A surface that mixes greasy side chains with charges of both signs poses an awkward chemical problem: a binder has to cover the leucines and isoleucines while accommodating the glutamates, lysines and arginine between them. Here that surface belongs to a cupin from Bacillaceae, and the binder is a 114-residue nanobody.

Target sequence: MNIFKLTGKHITHYHSNVHSFPLALTRDAAHIQLMTLQKGNKIGLHRATTPQRLYCVSGLLEVRNESSIELVKPYHCVQWEQGELHETIALEDAQLIVIETNSFH

Starting nanobody: DVQLQESGGGLVQAGGSLRLSCAASGSVSSFYSMGWWRQAPGKEREFVARIFDNGNTELADSVKGRFTISIDSAENTLALQMNRLKPEDTAVYYCFAINSNIYWGQGTQVTVSS

Co-folded model of the target and the binder:
């Protein structure tokens, strides 16, 4: 599993003043979900059927595989490879985005 | 910064019991979770057990029914009671604690002889 911080972009087109955080570009169809996970609840240990990215929008998440444990803070992402065992637990009430696709760009 | 110190490791015969303790420099109630991972020689680190601030526990399948995890508020320690120990339980046991960061102890050796 790989943890990374989202890179923000300052957008000024169209007379705007916006900070944008691109999540993904995919080459195939993607299944995209916004989820809420209350403190102490989990997405239990299972294998990823496709490559998967999980983004913490708010709260605090703990993620693990068979051999490591990590935190996913707001504006951070964990990436899971196809077939990887993984589990996610909310340490605080959390909002998260999950993107599942056969290929990330 | 948080310091974690394990104790209670040692040599024990198969079928025996051991109690590991983990002392934290801050209050054990300040963490979202605390727990134990272990690493045997030549193997990857593996999850053993954890306890959450709501009292819920999680144990690896390989230790369910044999190990119990608890918080001792009076001693300000995390404990791992290990019963019916097997040679396969031989490893360095690492305490961990989680708040906005993950903290690890330096490990304590558990050796289970046949």
């Amino acid at each position: 599993m790989n943890i990374f911080k989202l890179t923000g972009k300052h957008i000024t087109h169209y007379h705007s003043n916006v900070h944008s955080f691109p999540l993904a570009l995919t080459r195939d169809a993607a299944h995209i979900q916004l989820m809420t996970l209350q403190k102490g609840n989990k997405i239990g240990l299972h294998r990823a059927t496709t490559p998967q990215r999980l983004y913490c929008v708010s709260g605090l998440l703990e993620v693990r595989n068979e051999s490591s444990i990590e935190l996913v803070k707001p504006y951070h992402c964990v990436q899971w490879e196809q077939g990887e065992l993984h589990e996610t637990i909310a340490l605080e009430d959390a909002q998260l985005i999950v993107i599942e696709t056969n290929s990330f760009h | 910064d948080v310091q974690l110190q394990e104790s209670g490791g040692g040599l024990v015969q198969a079928g025996g019991s051991l109690r590991l303790s983990c002392a934290a420099s801050g209050s054990v109630s300040s963490f979202y979770s605390m727990g134990w991972w272990r690493q045997a020689p030549g193997k990857e680190r593996e999850f053993v057990a954890r306890i959450f601030d709501n009292g819920n526990t999680e144990l690896a399948d390989s230790v369910k029914g044999r190990f119990t995890i608890s918080i001792d508020s009076a001693e300000n320690t995390l404990a791992l009671q290990m019963n019916r120990l097997k040679p396969e339980d031989t490893a360095v046991y690492y305490c961990f604690a989680i708040n906005s960061n993950i903290y690890w102890g330096q490990g304590t050796q558990v050796t289970v002889s046949s």

Every structure and binding outcome below is a computer prediction, with nothing measured. Numbering runs sequentially along each chain, without an antibody scheme.

At the start, the binder's Trp37, Ile102 and Trp104 gather around target Ile69, while its Tyr32 lies against target Leu60, Leu91 and Glu92. The CDR2 loop supplies salt bridges from Arg50, Asp53 and Glu58. Each candidate is built on, and compared with, the incumbent, meaning the best design so far.

## Candidate 1: CDR2 and CDR3

Phe52Tyr + Asp53Asn + Ile102Gln is expected to reduce affinity. The binder's Tyr52 still touches target Ile89, but Asn53 gives up the salt bridge to target Lys39. Gln102 trades packing against the target's Ile69, Glu70 and Leu71 for a hydrogen bond to Glu70, and binder Tyr32 loses contacts too. Lost nonpolar cover may matter, though no replacement is isolated.

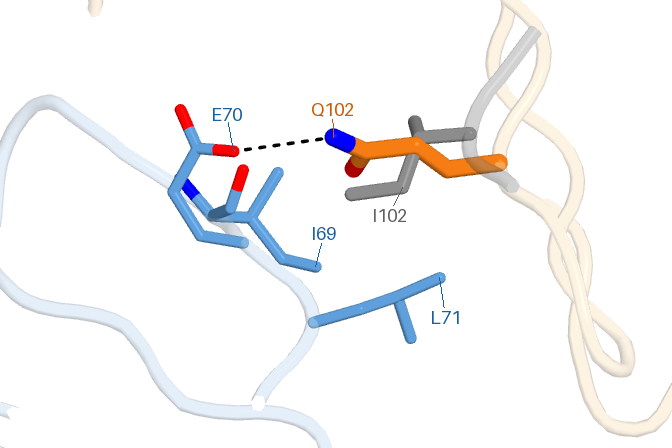
Ile102Gln beside target Ile69, Glu70 and Leu71, with the old side chain gray, the new one orange and target residues blue. Here and below, any dashes link polar atoms that lie close in one sampled model; some don't hold up in repeat predictions, and the text doesn't count them.

## Candidate 2: positions 32, 33 and 96

With Tyr32Gly + Ser33Asp + Phe96Leu, predicted affinity is much lower, and no reliable pose emerges. Glycine removes the CDR1 ring that covered target Leu60 and Leu91, while aspartate puts a negative charge near target Glu62. Either could hurt. The binder's Phe96 only grazed target Ile69.

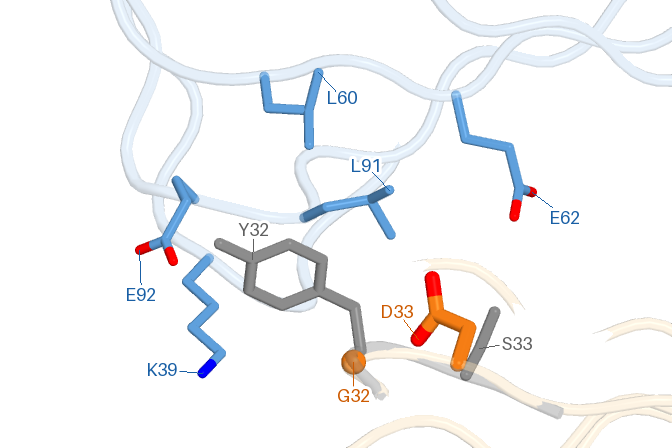
Tyr32Gly and Ser33Asp laid onto the earlier pose, near target Leu60, Glu62, Leu91 and Glu92.

## Candidate 3: leucine at 58

Glu58Leu is expected to be a weaker binder, and its placement is uncertain. The original glutamate in CDR2 forms salt bridges with target Lys42 and Arg64. Leucine can make neither, which suggests that this pairing outweighs any repulsion from the target's nearby Glu87.

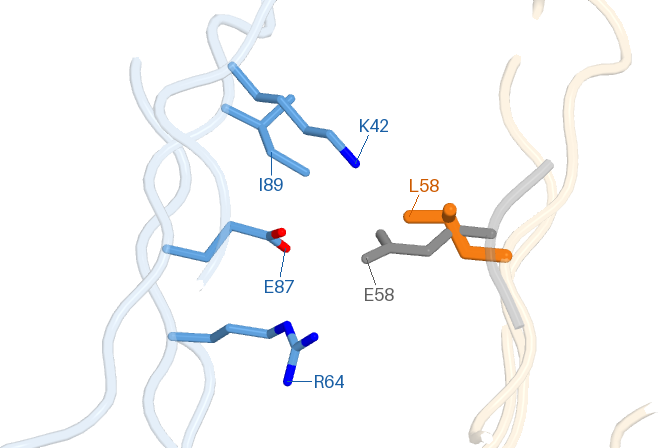
Glu58Leu with target Lys42, Arg64 and Glu87.

## Candidate 4: positions 33, 53 and 96

The modelled interaction gets weaker with Ser33Lys + Asp53Gly + Phe96His. The binder's Lys33 gains a salt bridge to target Glu62, but its bridges from position 53 to target Lys39 and from Glu58 to target Arg64 disappear. Binder Arg50 also ends up near the like-charged target Lys42. One new ion pair can come with costs elsewhere.

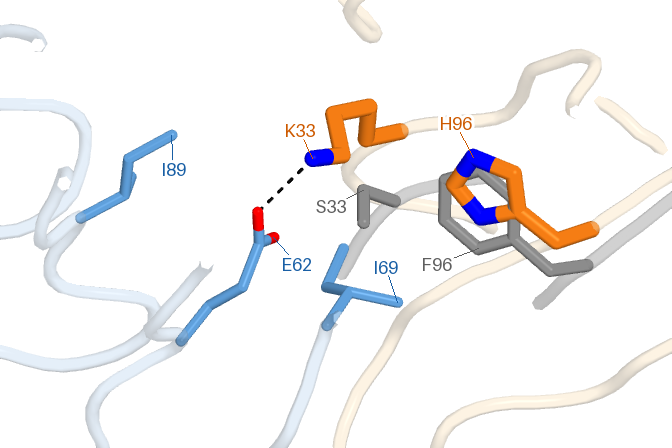
Ser33Lys and Phe96His with target Glu62, Ile69 and Ile89.

## Candidate 5: all three loops

Tyr32Phe + Asp53Gln + Asn101Leu is expected to enhance affinity, and it becomes the incumbent. Lacking the hydroxyl, binder Phe32 drops the hydrogen bond to target Glu92 and settles against target Gly40, Ile89 and Leu91. The binder's Ile98 gains contact with target Ile69 and Leu91, while its Gln53 has no steady partner and Leu101 only brushes target Leu71.

Better nonpolar packing may explain the gain. The salt bridge to target Lys39 is evidently dispensable here.

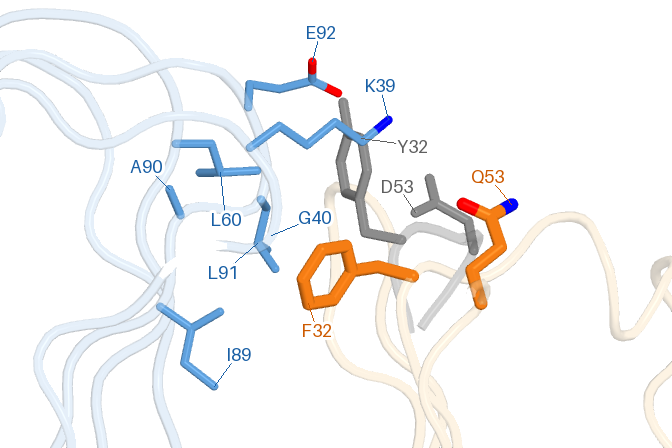
Tyr32Phe and Asp53Gln with target Lys39, Gly40, Ile89, Leu91 and Glu92.

## Candidate 6: lysine at 58

Predicted affinity is far lower for Glu58Lys, which yields no dependable complex. In the incumbent, this glutamate pairs with target Lys42. Reversing its charge probably turns attraction into repulsion, and the target's Glu87 does not appear to compensate.

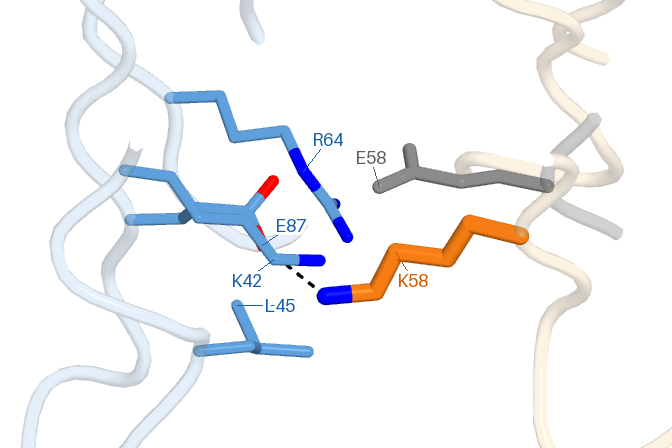
Glu58Lys with target Lys42, Arg64 and Glu87.

## Candidate 7: tyrosine at 98

Ile98Tyr is expected to reduce affinity sharply, leaving the binding geometry unresolved. This CDR3 isoleucine nestles among target Glu62, Ile69 and Leu91. A long, rigid phenol may not fit the space that suits a compact, branched side chain.

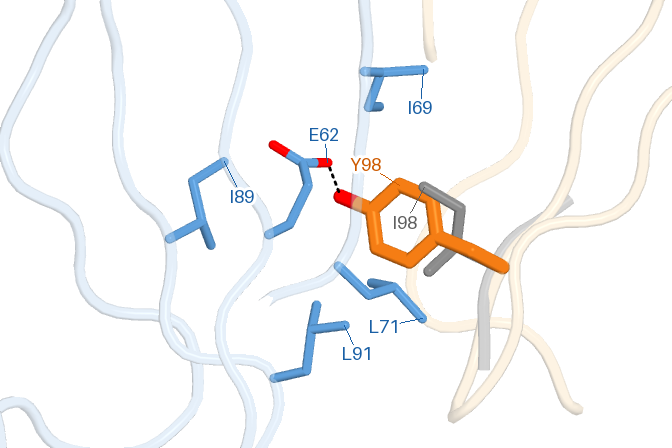
Ile98Tyr among target Glu62, Ile69, Leu71 and Leu91.

## Candidate 8: positions 50, 58 and 101

Arg50Lys + Glu58Ile + Leu101Arg is expected to be a much weaker binder, with no trustworthy pose. Lysine keeps the charge that paired binder Arg50 with target Glu62, and binder Leu101 had little contact to lose. Removing the acid opposite target Lys42 is the likeliest problem, given the single replacements at 58.

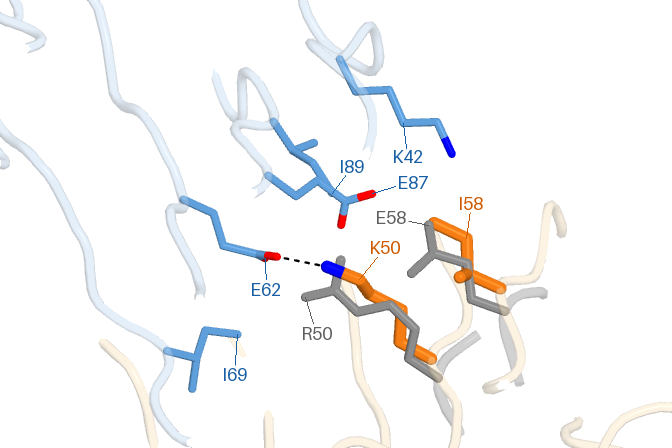
Arg50Lys and Glu58Ile with target Lys42, Glu62 and Glu87.

## Candidate 9: CDR1 and the CDR3 tip

For Phe32Val + Ser100Arg + Leu101Pro, the modelled interaction gets far weaker and no clear pose remains. Valine may be too short to cover target Gly40, Ile89 and Leu91 as the ring did. The binder's Ser100 and Leu101 made only glancing contacts, but proline could reshape their loop.

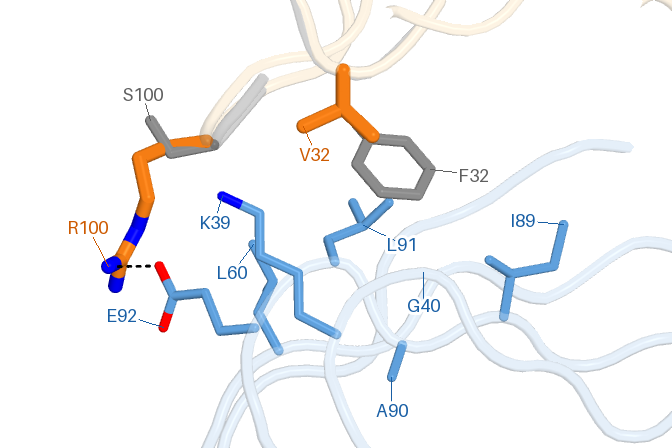
Phe32Val and Ser100Arg with target Gly40, Leu60, Ile89, Leu91 and Glu92.

## Candidate 10: asparagine at 100

Ser100Asn leaves predicted affinity about the same, so the incumbent stays. Like serine, asparagine only skims target Leu60 and Leu71, consistent with a position at the rim of the interface. Binder Trp37 loses its contact with target Glu66 at no apparent cost.

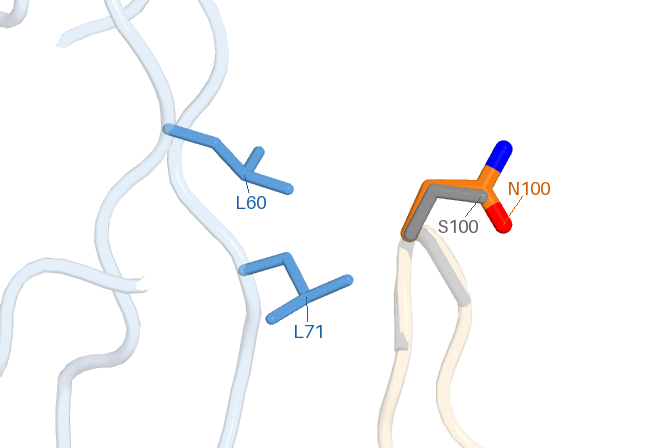
Ser100Asn beside target Leu60 and Leu71.

## Candidate 11: arginine at 100

The modelled interaction is essentially unchanged by Ser100Arg, which is not kept. Arginine reaches further than serine, lying against target Leu60 and forming a salt bridge with target Glu92, while binder Trp37 again loses target Glu66. Exposed ion pairs often barely repay the cost of displacing water. The result also suggests that arginine alone does not explain candidate 9.

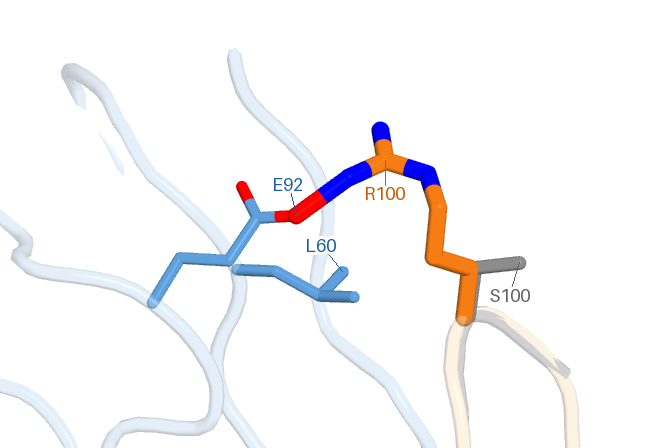
Ser100Arg with target Leu60 and Glu92.

## Candidate 12: positions 50, 98 and 102

Arg50Lys + Ile98Asp + Ile102Leu is expected to reduce affinity greatly, and the complex cannot be placed with confidence. Aspartate at binder position 98 puts a charge against target Ile69 and Leu91, with the acidic Glu62 alongside. That looks costly, although the two conservative replacements may contribute.

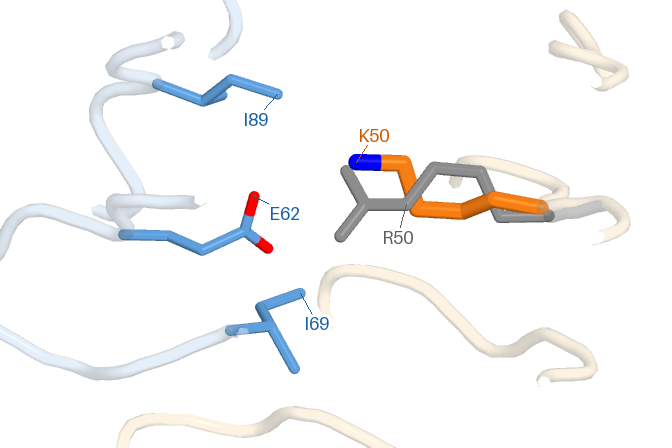
Arg50Lys laid onto the earlier pose, with target Glu62, Ile69 and Ile89.

## Candidate 13: positions 32, 100 and 102

Predicted affinity is much lower with Phe32Gln + Ser100Lys + Ile102Leu, again without a credible pose. A polar amide replaces the ring over target Ile89 and Leu91, and leucine alters the shape presented to target Ile69 and Leu71. Since binder position 100 tolerates arginine, the lysine is a less likely cause.

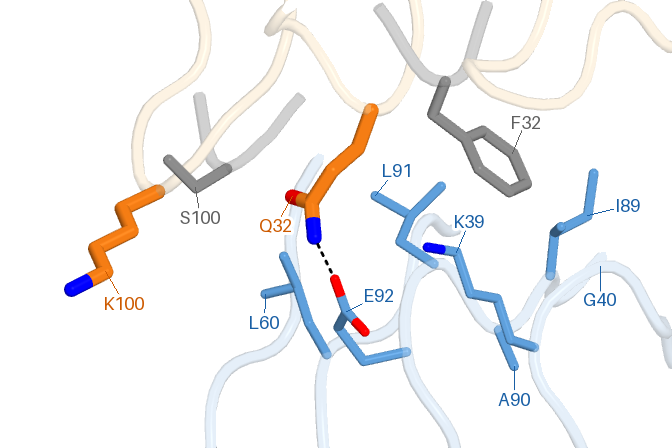
Phe32Gln and Ser100Lys with target Leu60, Ile89, Leu91 and Glu92.

## Candidate 14: phenylalanine at 98

Ile98Phe is expected to be a far weaker binder, with no settled orientation. Phenylalanine is nonpolar, like the isoleucine that sat among target Glu62, Ile69 and Leu91, and lacks tyrosine's hydroxyl. That both rings fare so poorly points to size or shape.

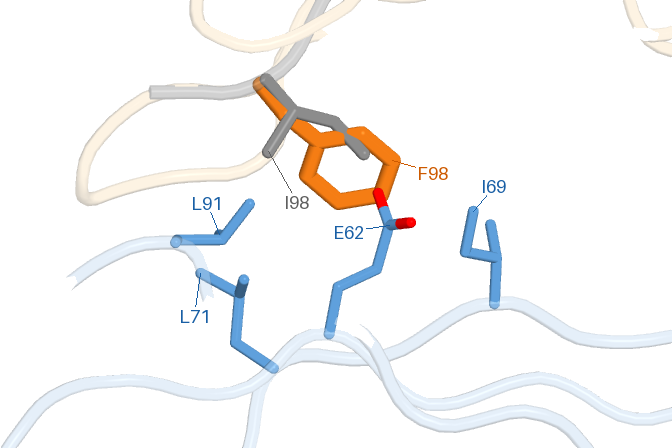
Ile98Phe among target Glu62, Ile69, Leu71 and Leu91.

## Candidate 15: positions 32, 52 and 101

The modelled interaction gets stronger with Phe32Tyr + Phe52Trp + Leu101Asn, the new incumbent. Two replacements restore starting residues, and hydrogen bonds return from binder Tyr32 to target Glu92 and from the binder's Ser100 backbone to target Lys73. The larger ring of binder Trp52 adds target Leu91 to its contact with Ile89, while binder Ile98 loses target Glu62 and Leu91.

Broader aromatic cover and the recovered hydrogen bonds could both help. Only Trp52 and Gln53 now differ from the starting nanobody.

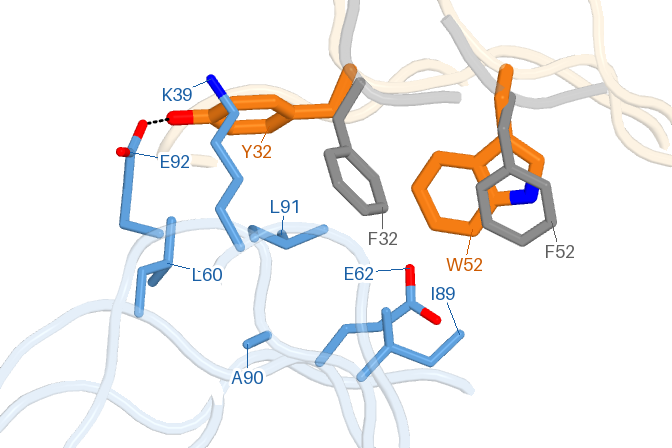
Phe32Tyr and Phe52Trp with target Ile89, Leu91 and Glu92.

## Candidate 16: three CDR3 positions

Ile98Arg + Asn101Gln + Ile102Val is expected to reduce affinity substantially, and no convincing pose is found. Both binder isoleucines rested on target Ile69. Making one long and charged while shortening the other probably spoils that cover; the binder's Asn101 was only lightly engaged.

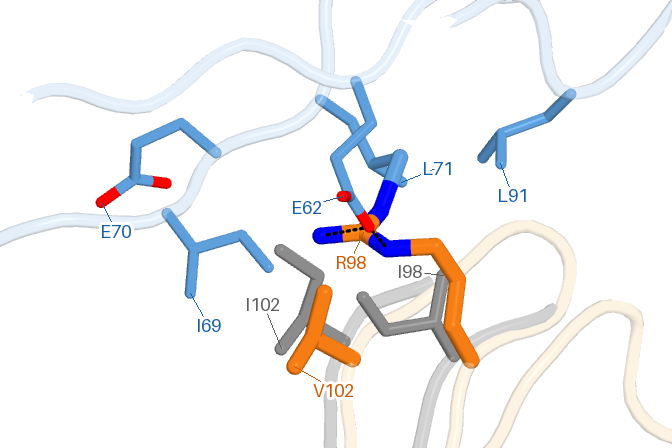
Ile98Arg and Ile102Val with target Glu62, Ile69, Glu70 and Leu71.

## Candidate 17: glutamate at 50

Predicted affinity is higher for Arg50Glu, which takes over as incumbent. Locally this is surprising, since a salt bridge to target Glu62 becomes a meeting of like charges. But arginine also sat close to the target's positive Arg64. With it gone, binder Glu58 gains salt bridges to target Lys42 and Arg64, and binder Trp52 hydrogen-bonds to target Glu62 while releasing Leu91.

The charge reversal seems to suit the surrounding network better, even at the price of one unfavorable pair.

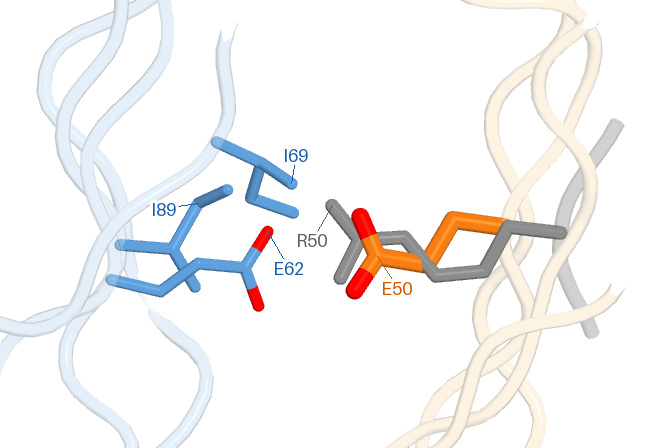
Arg50Glu with target Glu62, Ile69 and Ile89.

## Candidate 18: positions 58, 99 and 100

With Glu58Pro + Asn99Tyr + Ser100Ala, the modelled interaction gets much weaker. Proline forfeits the salt bridges to target Lys42 and Arg64, the most plausible cause. Binder Trp52 also loses its hydrogen bond to target Glu62, though it regains Leu91. In CDR3, Tyr99 still only grazes the target, and Ala100 retains the backbone hydrogen bond to target Lys73.

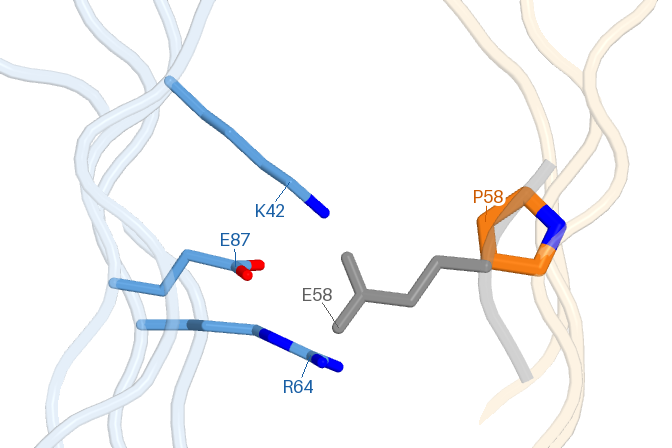
Glu58Pro with target Lys42, Arg64 and Glu87.

## Candidate 19: three aromatic side chains

Glu50Tyr + Asn54Phe + Ile102Phe is expected to be a much weaker binder, and its pose is unreliable. Rings replace the acid near target Glu62, an asparagine brushing target Gly40, and the isoleucine on target Ile69, Glu70 and Leu71. Crowding is plausible, but the contacts cannot identify the cause.

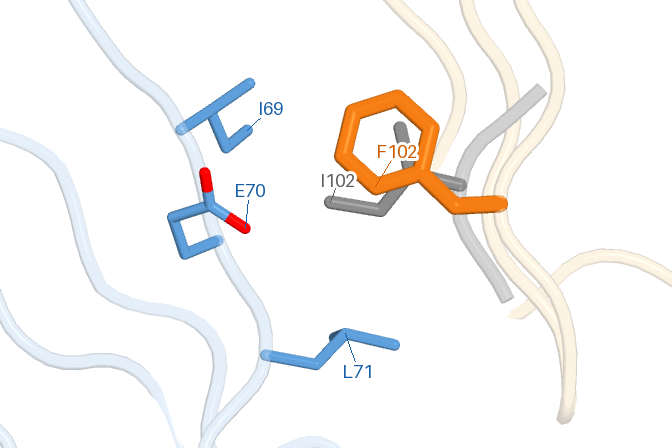
Ile102Phe laid onto the earlier pose, with target Ile69, Glu70 and Leu71.

## What this target wants

The best design is candidate 17, carrying Arg50Glu + Phe52Trp + Asp53Gln. Its interface is confidently modelled, and its predicted affinity is far higher than that of the starting nanobody.

Final sequence: DVQLQESGGGLVQAGGSLRLSCAASGSVSSFYSMGWWRQAPGKEREFVAEIWQNGNTELADSVKGRFTISIDSAENTLALQMNRLKPEDTAVYYCFAINSNIYWGQGTQVTVSS

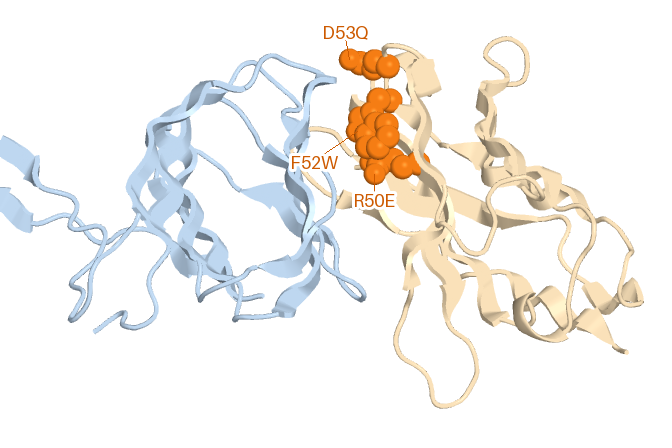
The final complex, with the target pale blue, the binder pale orange and side chains that differ from the start as orange spheres.

The predictions favor glutamate at binder position 58, facing target Lys42 and Arg64. They also prefer glutamate to arginine at 50, at least with Trp52 present to hydrogen-bond to target Glu62 and cover Ile89. Binder position 32 appears to need an aromatic ring over target Leu91, and both tyrosine and phenylalanine occur in improved designs.

Around target Ile69 and Leu71, the predictions favor keeping the binder's isoleucines at 98 and 102, though 102 is never varied alone. Framework residues Trp37, Glu44, Phe47 and Trp104 contact the target's stretch from Arg64 to Ile69, but their alternatives are untested. Binder position 100 accepts different side chains, and 53 needs no salt bridge.

The changes to avoid, on these predictions, are removing the acid at 58, putting a ring or probably a charge at 98, and giving up the ring at 32. A salt bridge is best judged together with its neighbors: here, adding one leaves predicted affinity unchanged, while giving up another raises it.